Client: My target is a YCII-related domain-containing protein from Leptospira: MMKKYLFLSVGFEKPTQEIMQAWGKWFSSIKDRLADSGGHFAIGREVTRKGTIQLPLDLNSITGYIIVNAENMDQAEEIARNCPIITSLKIFEIMSAKG

My starting nanobody, numbered sequentially rather than by an antibody scheme, is: QVQLVESGGGLVQAGDSLRVSCAGSGFTFSRYTLGWFRQAPGKEREFVASILPDGDTFYADSVRGRFTISRDNAESMMYLQMNSLKPEDTAVYYCAASRNPYLNVFDDDSNSYWGQGTQVTVSS

The predicted pose of the binder on its target:
């Protein structure tokens, strides 16, 4: 039974030719698993009880997302294994309302 | 409001050169990563080349060494010089603009603008 997993990319760096090619190959390799091909975040703010904070764009920033279909977390990690991450890739299972 | 308009496509023979252009309006051209993509009949759109605001360039392996991307921020123009054209280069060529420096990776339509395309046909 397929579940949905949110991948959050962490980190921003100026790209190189090698990393751009590696990302392109990785997306091609997982294309049939994509539930949402995702996006890159432009402007970010964090709204808190004390006010609003402008989010930075650096090596620790969440910079994008995709959603994949996988049977379980172990398979989601396998999908992520060759991802040419900048800092990290955070993986969350999207919970079903029945679950 | 935002427009990207390609021009310069046409019919050429294998081995010929061709230059396609993209005119941008309605946004601050110099602050955007610009790119070329192409789509052949029955195939998915594929990345060709991109150029960052600072001038750094990136190419798909299939075109590296033959194609050159460039930009003229003063005229709000982007160019693709295509040399040593092959029949496999036949496609509709699209220009794109994004604030995302990873244009070929995180292709988020909400952050990207696209032209309508120009046909390039390379006969053998």
């Amino acid at each position: 039974m397929m579940k949905k997993y949110l991948f959050l990319s962490v980190g921003f760096e100026k790209p190189t030719q090698e990393i751009m090619q590696a990302w392109g190959k990785w997306f091609s390799s997982i294309k049939d698993r994509l539930a949402d091909s995702g996006g890159h975040f432009a402007i970010g703010r964090e709204v808190t009880r004390k006010g609003t904070i402008q989010l930075p764009l650096d090596l620790n920033s969440i910079t994008g997302y995709i959603i994949v279909n996988a049977e379980n977390m172990d398979q989601a990690e396998e999908i992520a294994r060759n991802c040419p991450i900048i800092t990290s890739l955070k993986i969350f299972e999207i919970m079903s309302a029945k679950g | 409001q935002v427009q990207l308009v390609e021009s310069g496509g046409g019919l050429v023979q294998a081995g010929d050169s061709l230059r396609v252009s993209c005119a941008g309006s309605g946004f601050t051209f110099s602050r955007y990563t610009l790119g070329w993509f192409r789509q052949a009949p029955g195939k998915e759109r594929e990345f060709v080349a991109s150029i960052l605001p600072d001038g750094d360039t990136f190419y798909a392996d299939s075109v590296r060494g033959r194609f050159t991307i460039s930009r003229d921020n003063a005229e709000s123009m982007m160019y693709l010089q295509m040399n040593s054209l092959k029949p496999e280069d036949t496609a509709v060529y699209y220009c794109a603009a994004s604030r995302n420096p990873y244009l070929n990776v995180f292709d988020d339509d909400s952050n990207s603008y696209w032209g309508q395309g120009t046909q390039v046909t390379v006969s053998s």

Where does it sit?

Consultant: Against a helical face and neighboring loops. Its CDR2 meets target Lys14 through Gln17 and Met20, while CDR3 reaches target Phe12, Pro15, Met20, Trp23, Phe27 and His40. All structures and binding outcomes here are computed, not measured.

Client: Does Asn104→Met/Phe106→Thr in the binder do anything to binding at all?

Consultant: Yes, it weakens predicted binding. Binder Asn104 originally rests on target Met20, and binder Phe106 on target Trp23, Phe27, Gly39 and His40. The variant cannot be placed reliably. Threonine may cover that aromatic patch poorly, but either substitution could be responsible.

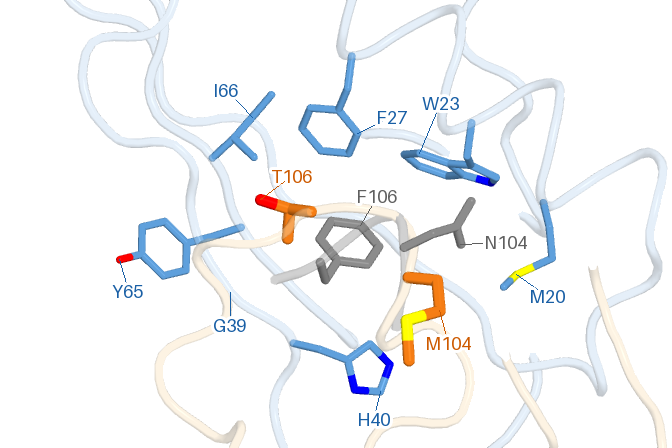
Asn104→Met/Phe106→Thr is overlaid on the earlier pose near target Met20, Trp23 and Phe27, with old side chains gray, new ones orange and target residues blue. Dashes in these pictures mark polar contacts in a single prediction; some don't hold up in repeat predictions, and the text doesn't count them.

Client: What's the verdict on Leu52→Glu/Tyr102→Thr/Asp108→Ser?

Consultant: Unfavorable: much weaker predicted binding, with no dependable pose. In the baseline, binder Leu52 lies against target Lys14 and Pro15, and binder Asp108 grazes target Gly38 and Gly39. Binder Tyr102 contacts target Pro15 and Met20 and hydrogen-bonds to the Glu13 backbone. Losing nonpolar cover around that proline may contribute.

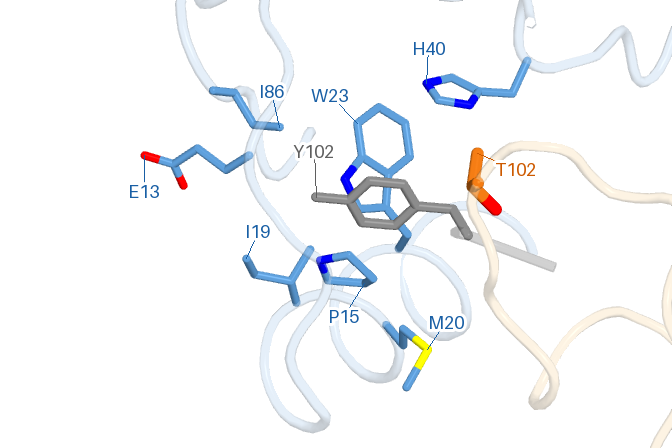
Tyr102→Thr is shown with target Glu13, Pro15 and Met20.

Client: Where does Val105→Gly/Asp108→Gly land relative to the baseline?

Consultant: Below it in the predictions, so the starting design stays. Binder Val105 sits on target Trp23 and Phe27 beforehand, and the variant's placement is uncertain. Two glycines might remove packing and loosen the loop.

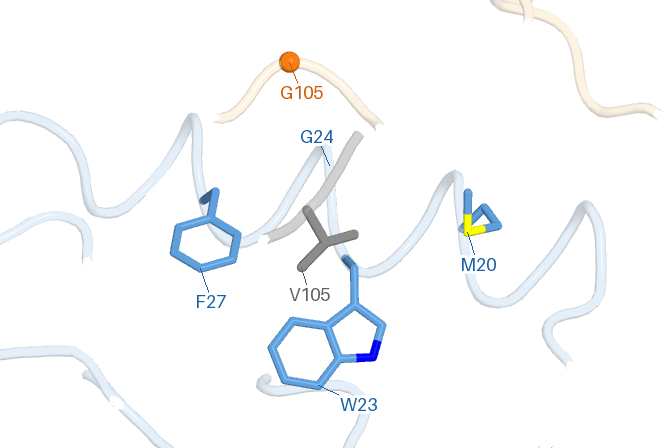
Val105→Gly is overlaid on the earlier pose beside target Trp23 and Phe27.

Client: Does Asn104→Gln/Asp107→Val change anything?

Consultant: Yes, it strengthens predicted binding and becomes the baseline. Binder position 104 moves from target Met20 to Gly24, and binder Val107 brushes target Leu34 and Ser37, where aspartate has no lasting contact.

The pose also shifts. Binder Arg99 gains a backbone-to-backbone hydrogen bond with target His40, while binder Asn100 leaves that histidine to meet target Phe27 and bond to the Ser37 backbone. CDR2 loses some packing on target Lys14 and Pro15. The new bonds may explain the gain, but neither substitution can be credited alone.

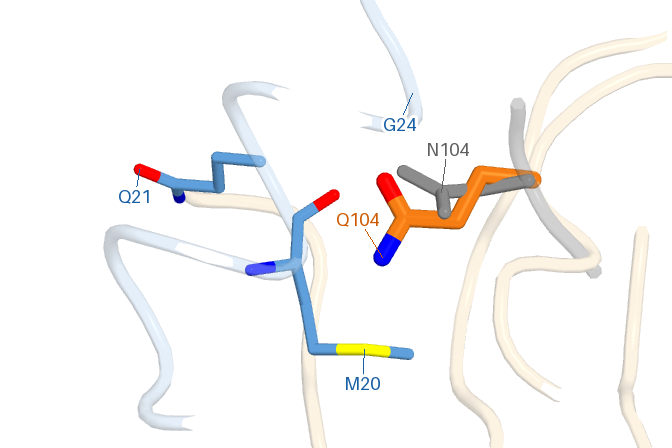
Asn104→Gln is shown near target Met20, Gln21 and Gly24, with the old binder overlaid on the new pose.

Client: What's the verdict on Asp56→Glu/Asn100→Leu/Asp109→Asn?

Consultant: Unfavorable: modelled binding is far weaker, and no trustworthy pose emerges. In the baseline, binder Asp56 forms a salt bridge with target Lys14, and binder Asn100 and Asp109 both hydrogen-bond to target Ser37. Leucine's side chain cannot do that. Any relief from removing a negative charge near target Asp36 seems insufficient.

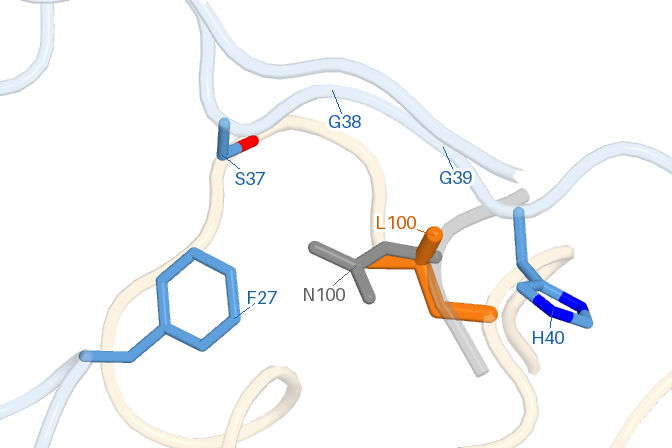
Asn100→Leu is shown with target Phe27, Ser37 and His40.

Client: Where does Asn100→His/Asn111→Gly land?

Consultant: Below the baseline, as predicted binding goes. Binder His100 keeps asparagine's contacts and adds others at target Gly38 and Gly39, including a hydrogen bond. However, binder position 111 loses its bond to target Asp36 and its packing on Gly38, and merely grazes Ser37. That loss may outweigh the additions, though this round cannot separate them.

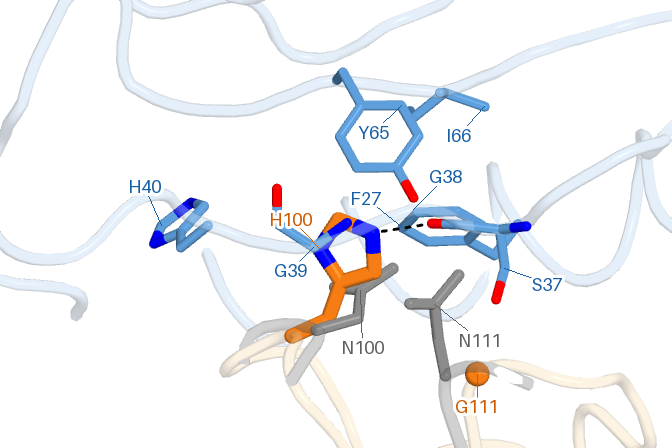
Asn100→His/Asn111→Gly is shown with target Phe27, Ser37, Gly38 and Gly39.

Client: Does Pro101→Trp affect binding?

Consultant: Yes, it is predicted to strengthen it, and it carries forward. Binder Pro101 touches only target His40 in the baseline. Tryptophan keeps that contact, bonds to the histidine through its own backbone, and reaches target Phe12 and Pro15. Its broad ring plausibly covers nonpolar surface that proline leaves open in this pose.

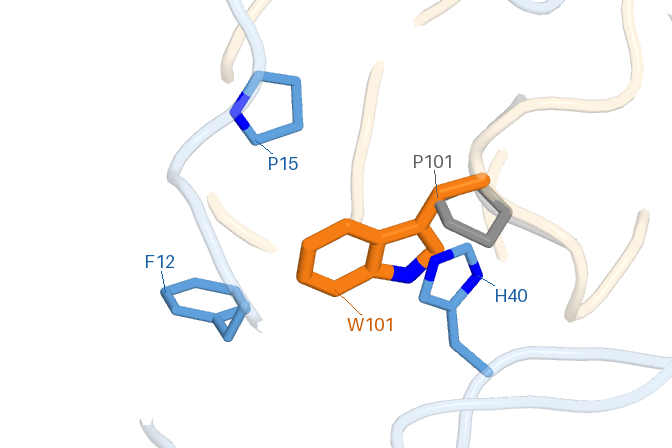
Pro101→Trp is shown with target Phe12, Pro15 and His40.

Client: What's the verdict on Phe106→Leu?

Consultant: Unfavorable: weaker computed binding. Binder Phe106 by now only skims target Lys31, and leucine makes no persistent contact. A salt bridge from binder framework Glu44 to that lysine also disappears, so the cost may be indirect.

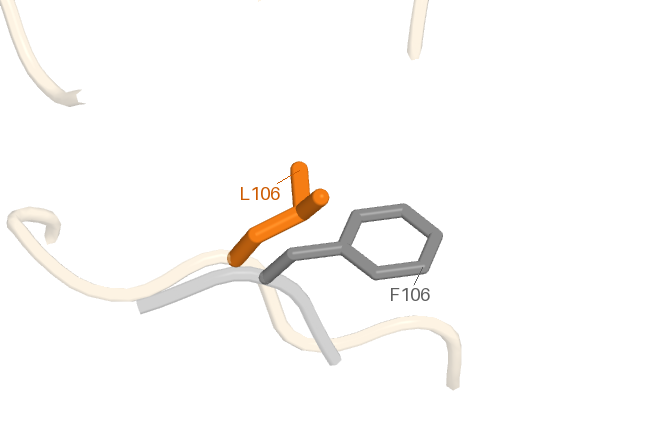
Phe106→Leu is shown with no target residue close enough to draw.

Client: Where does Asp54→Tyr/Tyr102→Met/Gln104→Leu land?

Consultant: Far below the baseline in predicted binding. Binder positions 54 and 56 both lose their salt bridges to target Lys14. Binder Tyr102 spans target Met20, Trp23, Phe27 and His40, whereas methionine retains only Trp23 and Phe27. Binder Leu104 keeps target Met20 but loses Gly24. Lost charge pairing and reduced packing could both matter.

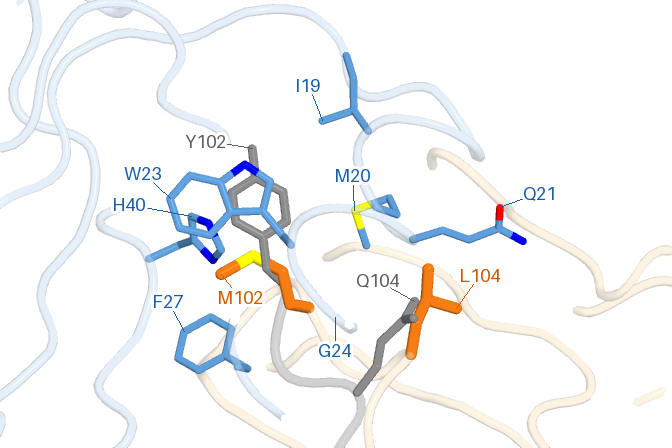
Tyr102→Met/Gln104→Leu is shown with target Met20, Trp23, Phe27 and His40.

Client: Does Phe106→Leu/Asp108→Gly do anything?

Consultant: Yes, it greatly weakens modelled binding. Neither new residue holds a contact, and the binder loses polar links to target Gln21, Lys31 and Ser37. The drop exceeds that of leucine alone, although binder Asp108 has no stable target partner, so glycine may disturb the loop's shape.

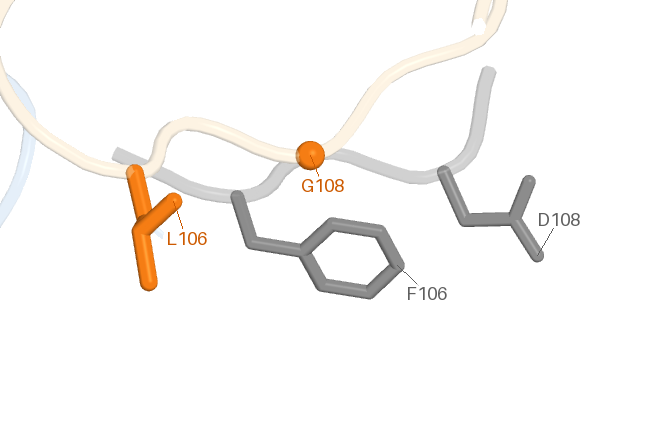
Phe106→Leu/Asp108→Gly is shown with no target residue within drawing range.

Client: What's the verdict on Ser110→Lys?

Consultant: Indifferent: no real predicted change, so the baseline stands. Neither side chain engages the target, which probably explains why the added charge is tolerated.

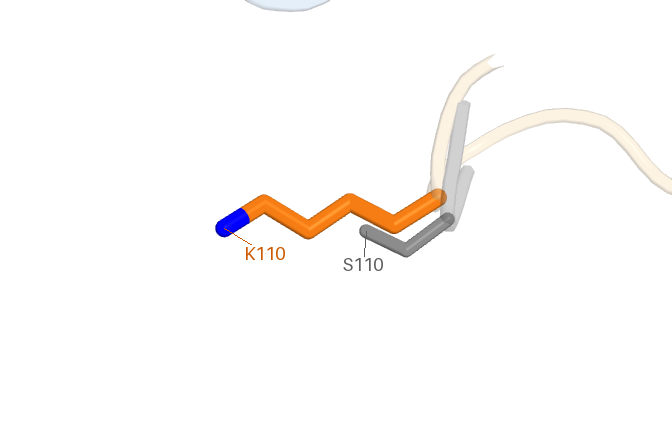
Ser110→Lys is shown with no target residue near enough to include.

Client: Where does Val105→Gly/Phe106→Leu/Ser112→Ala land?

Consultant: Above the baseline in the predictions, and all three carry forward. Binder Val105 lies against target Phe27, Ser28 and Lys31; glycine instead forms a backbone-to-backbone hydrogen bond with Ser28. Binder Leu106 now reaches target Phe27. Binder position 112 gives up its bond to target Ser37, but binder Asn111 gains one to that serine's backbone, and binder Arg99 gains one to target Tyr65.

Glycine may let the loop approach the helix and seat the leucine. Both appear in earlier losing rounds, so their value seems to depend on pose and neighbors.

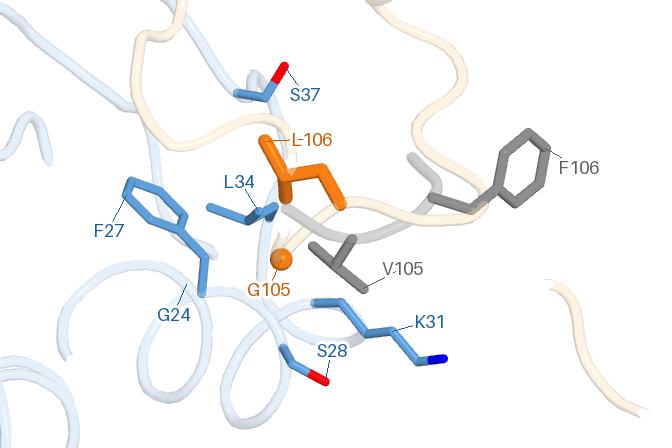
Val105→Gly/Phe106→Leu is shown with target Phe27, Ser28 and Lys31.

Client: Does Gln104→Tyr make a difference?

Consultant: Yes, it sharply weakens expected binding. Tyrosine keeps glutamine's contact with target Met20 and adds packing and a hydrogen bond at Gln21. But binder Asn100 loses its bond to target Ser37, binder Tyr102 leaves target Phe27, and binder Gly105 bonds differently to target Ser28. The bulky ring may displace the surrounding loop.

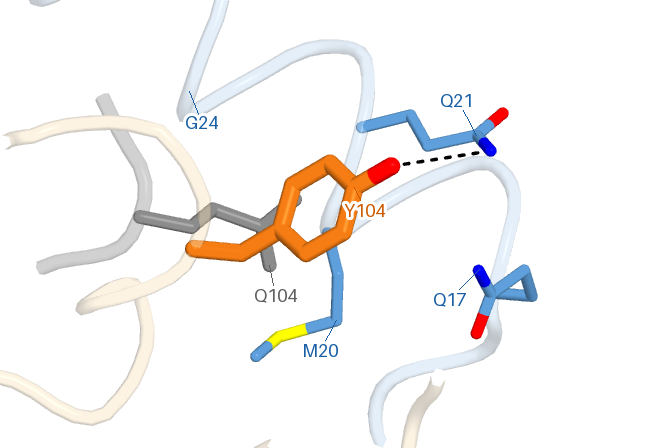
Gln104→Tyr is shown with target Met20, Gln21 and Gly24.

Client: What's the verdict on Asp109→Gly?

Consultant: Indifferent: computed binding is about the same, and aspartate stays. Its hydrogen bond to target Ser37 vanishes with glycine, but binder Leu106 picks up that serine, and binder Asn111 shifts to target Lys31 and Leu34. These changes may offset one another.

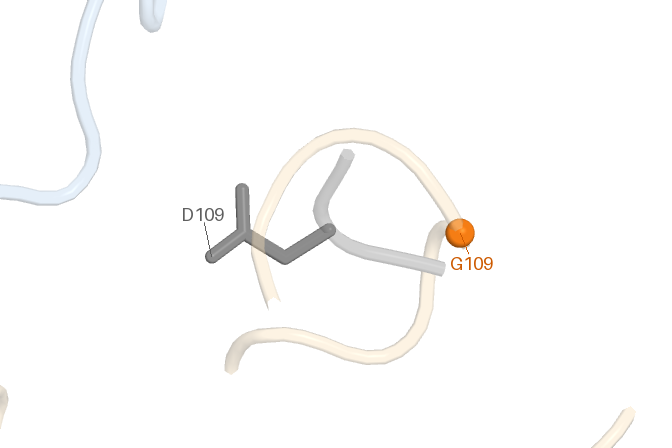
Asp109→Gly is shown with the old binder overlaid on the new pose and no target residue close enough to draw.

Client: Where does Asn100→Ser land?

Consultant: Below the baseline in modelled binding. Binder Asn100 rests on target Phe27 and bonds to the Ser37 backbone, while serine only brushes that area. The backbone pairing of binder Gly105 with target Ser28 also goes. Serine is probably too short to do both of asparagine's jobs.

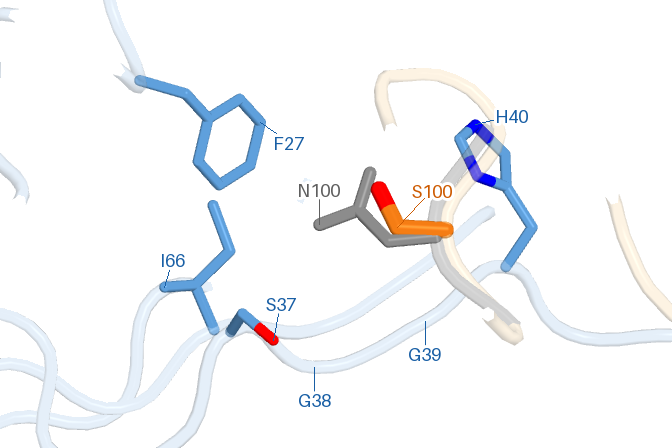
Asn100→Ser is shown with target Phe27, Ser37 and His40.

Client: Does Leu103→Ile/Ser110→Lys do anything to binding?

Consultant: Not really, it's predicted to be neutral, and the baseline stays. Neither binder position maintains contact with the target before or after.

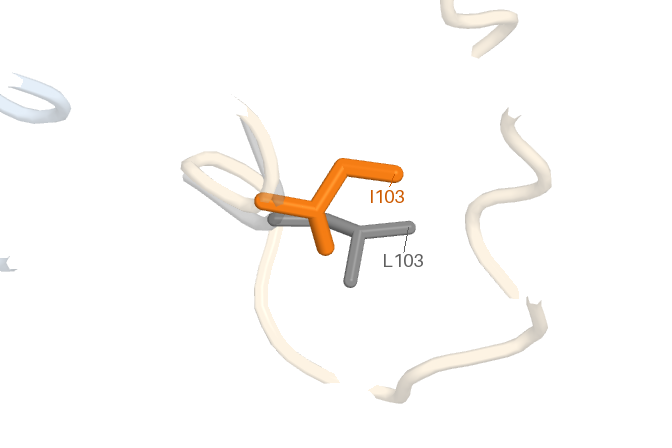
Leu103→Ile is shown with no target residue near enough to draw.

Client: Which design comes out best overall?

Consultant: The one carrying Pro101→Trp/Asn104→Gln/Val105→Gly/Phe106→Leu/Asp107→Val/Ser112→Ala. Its predicted binding is far better than the starting design's, and its interface is modelled with confidence: QVQLVESGGGLVQAGDSLRVSCAGSGFTFSRYTLGWFRQAPGKEREFVASILPDGDTFYADSVRGRFTISRDNAESMMYLQMNSLKPEDTAVYYCAASRNWYLQGLVDDSNAYWGQGTQVTVSS

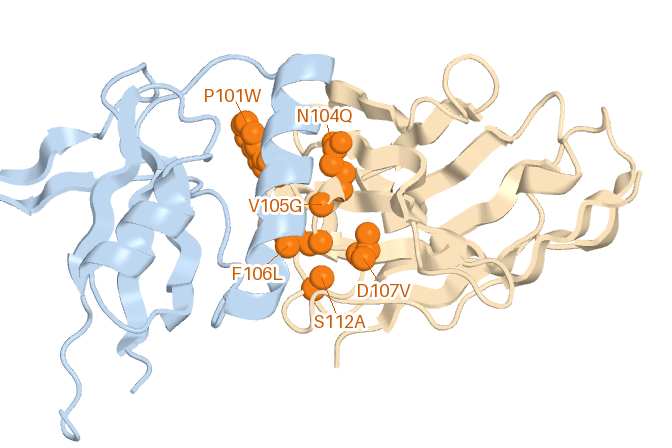
The final complex is shown with the target pale blue, the binder pale orange and side chains that differ from the start as orange spheres.

Client: So what does this target want from a binder?

Consultant: The predictions favor an aromatic center in CDR3, with binder Trp101 over target Phe12, Pro15 and His40, and binder Tyr102 across target Met20, Trp23, Phe27 and His40. Beside it, they favor polar side chains at binder Arg99, Asn100 and Asn111, bonding to the backbone of the target loop around Ser37 and Gly38.

Along the helix, the favored combination is binder Gln104, Gly105 and Leu106, meeting target Met20, Ser28 and Phe27 respectively. In CDR2, acidic Asp56 pairs with target Lys14 and aromatic Phe58 covers target Pro15 through Gln17, though no round isolates either. Binder positions 103, 109 and 110 tolerate the substitutions seen in the neutral rounds.

The predictions argue against shortening binder Asn100, placing a bulky ring at position 104, or introducing Leu106 without its accompanying changes. Every variant replacing binder Tyr102 or Asp108 also fares worse, though always alongside other substitutions. Avoid adding a local contact at the expense of the hydrogen bonds and packing made by the rest of the loop.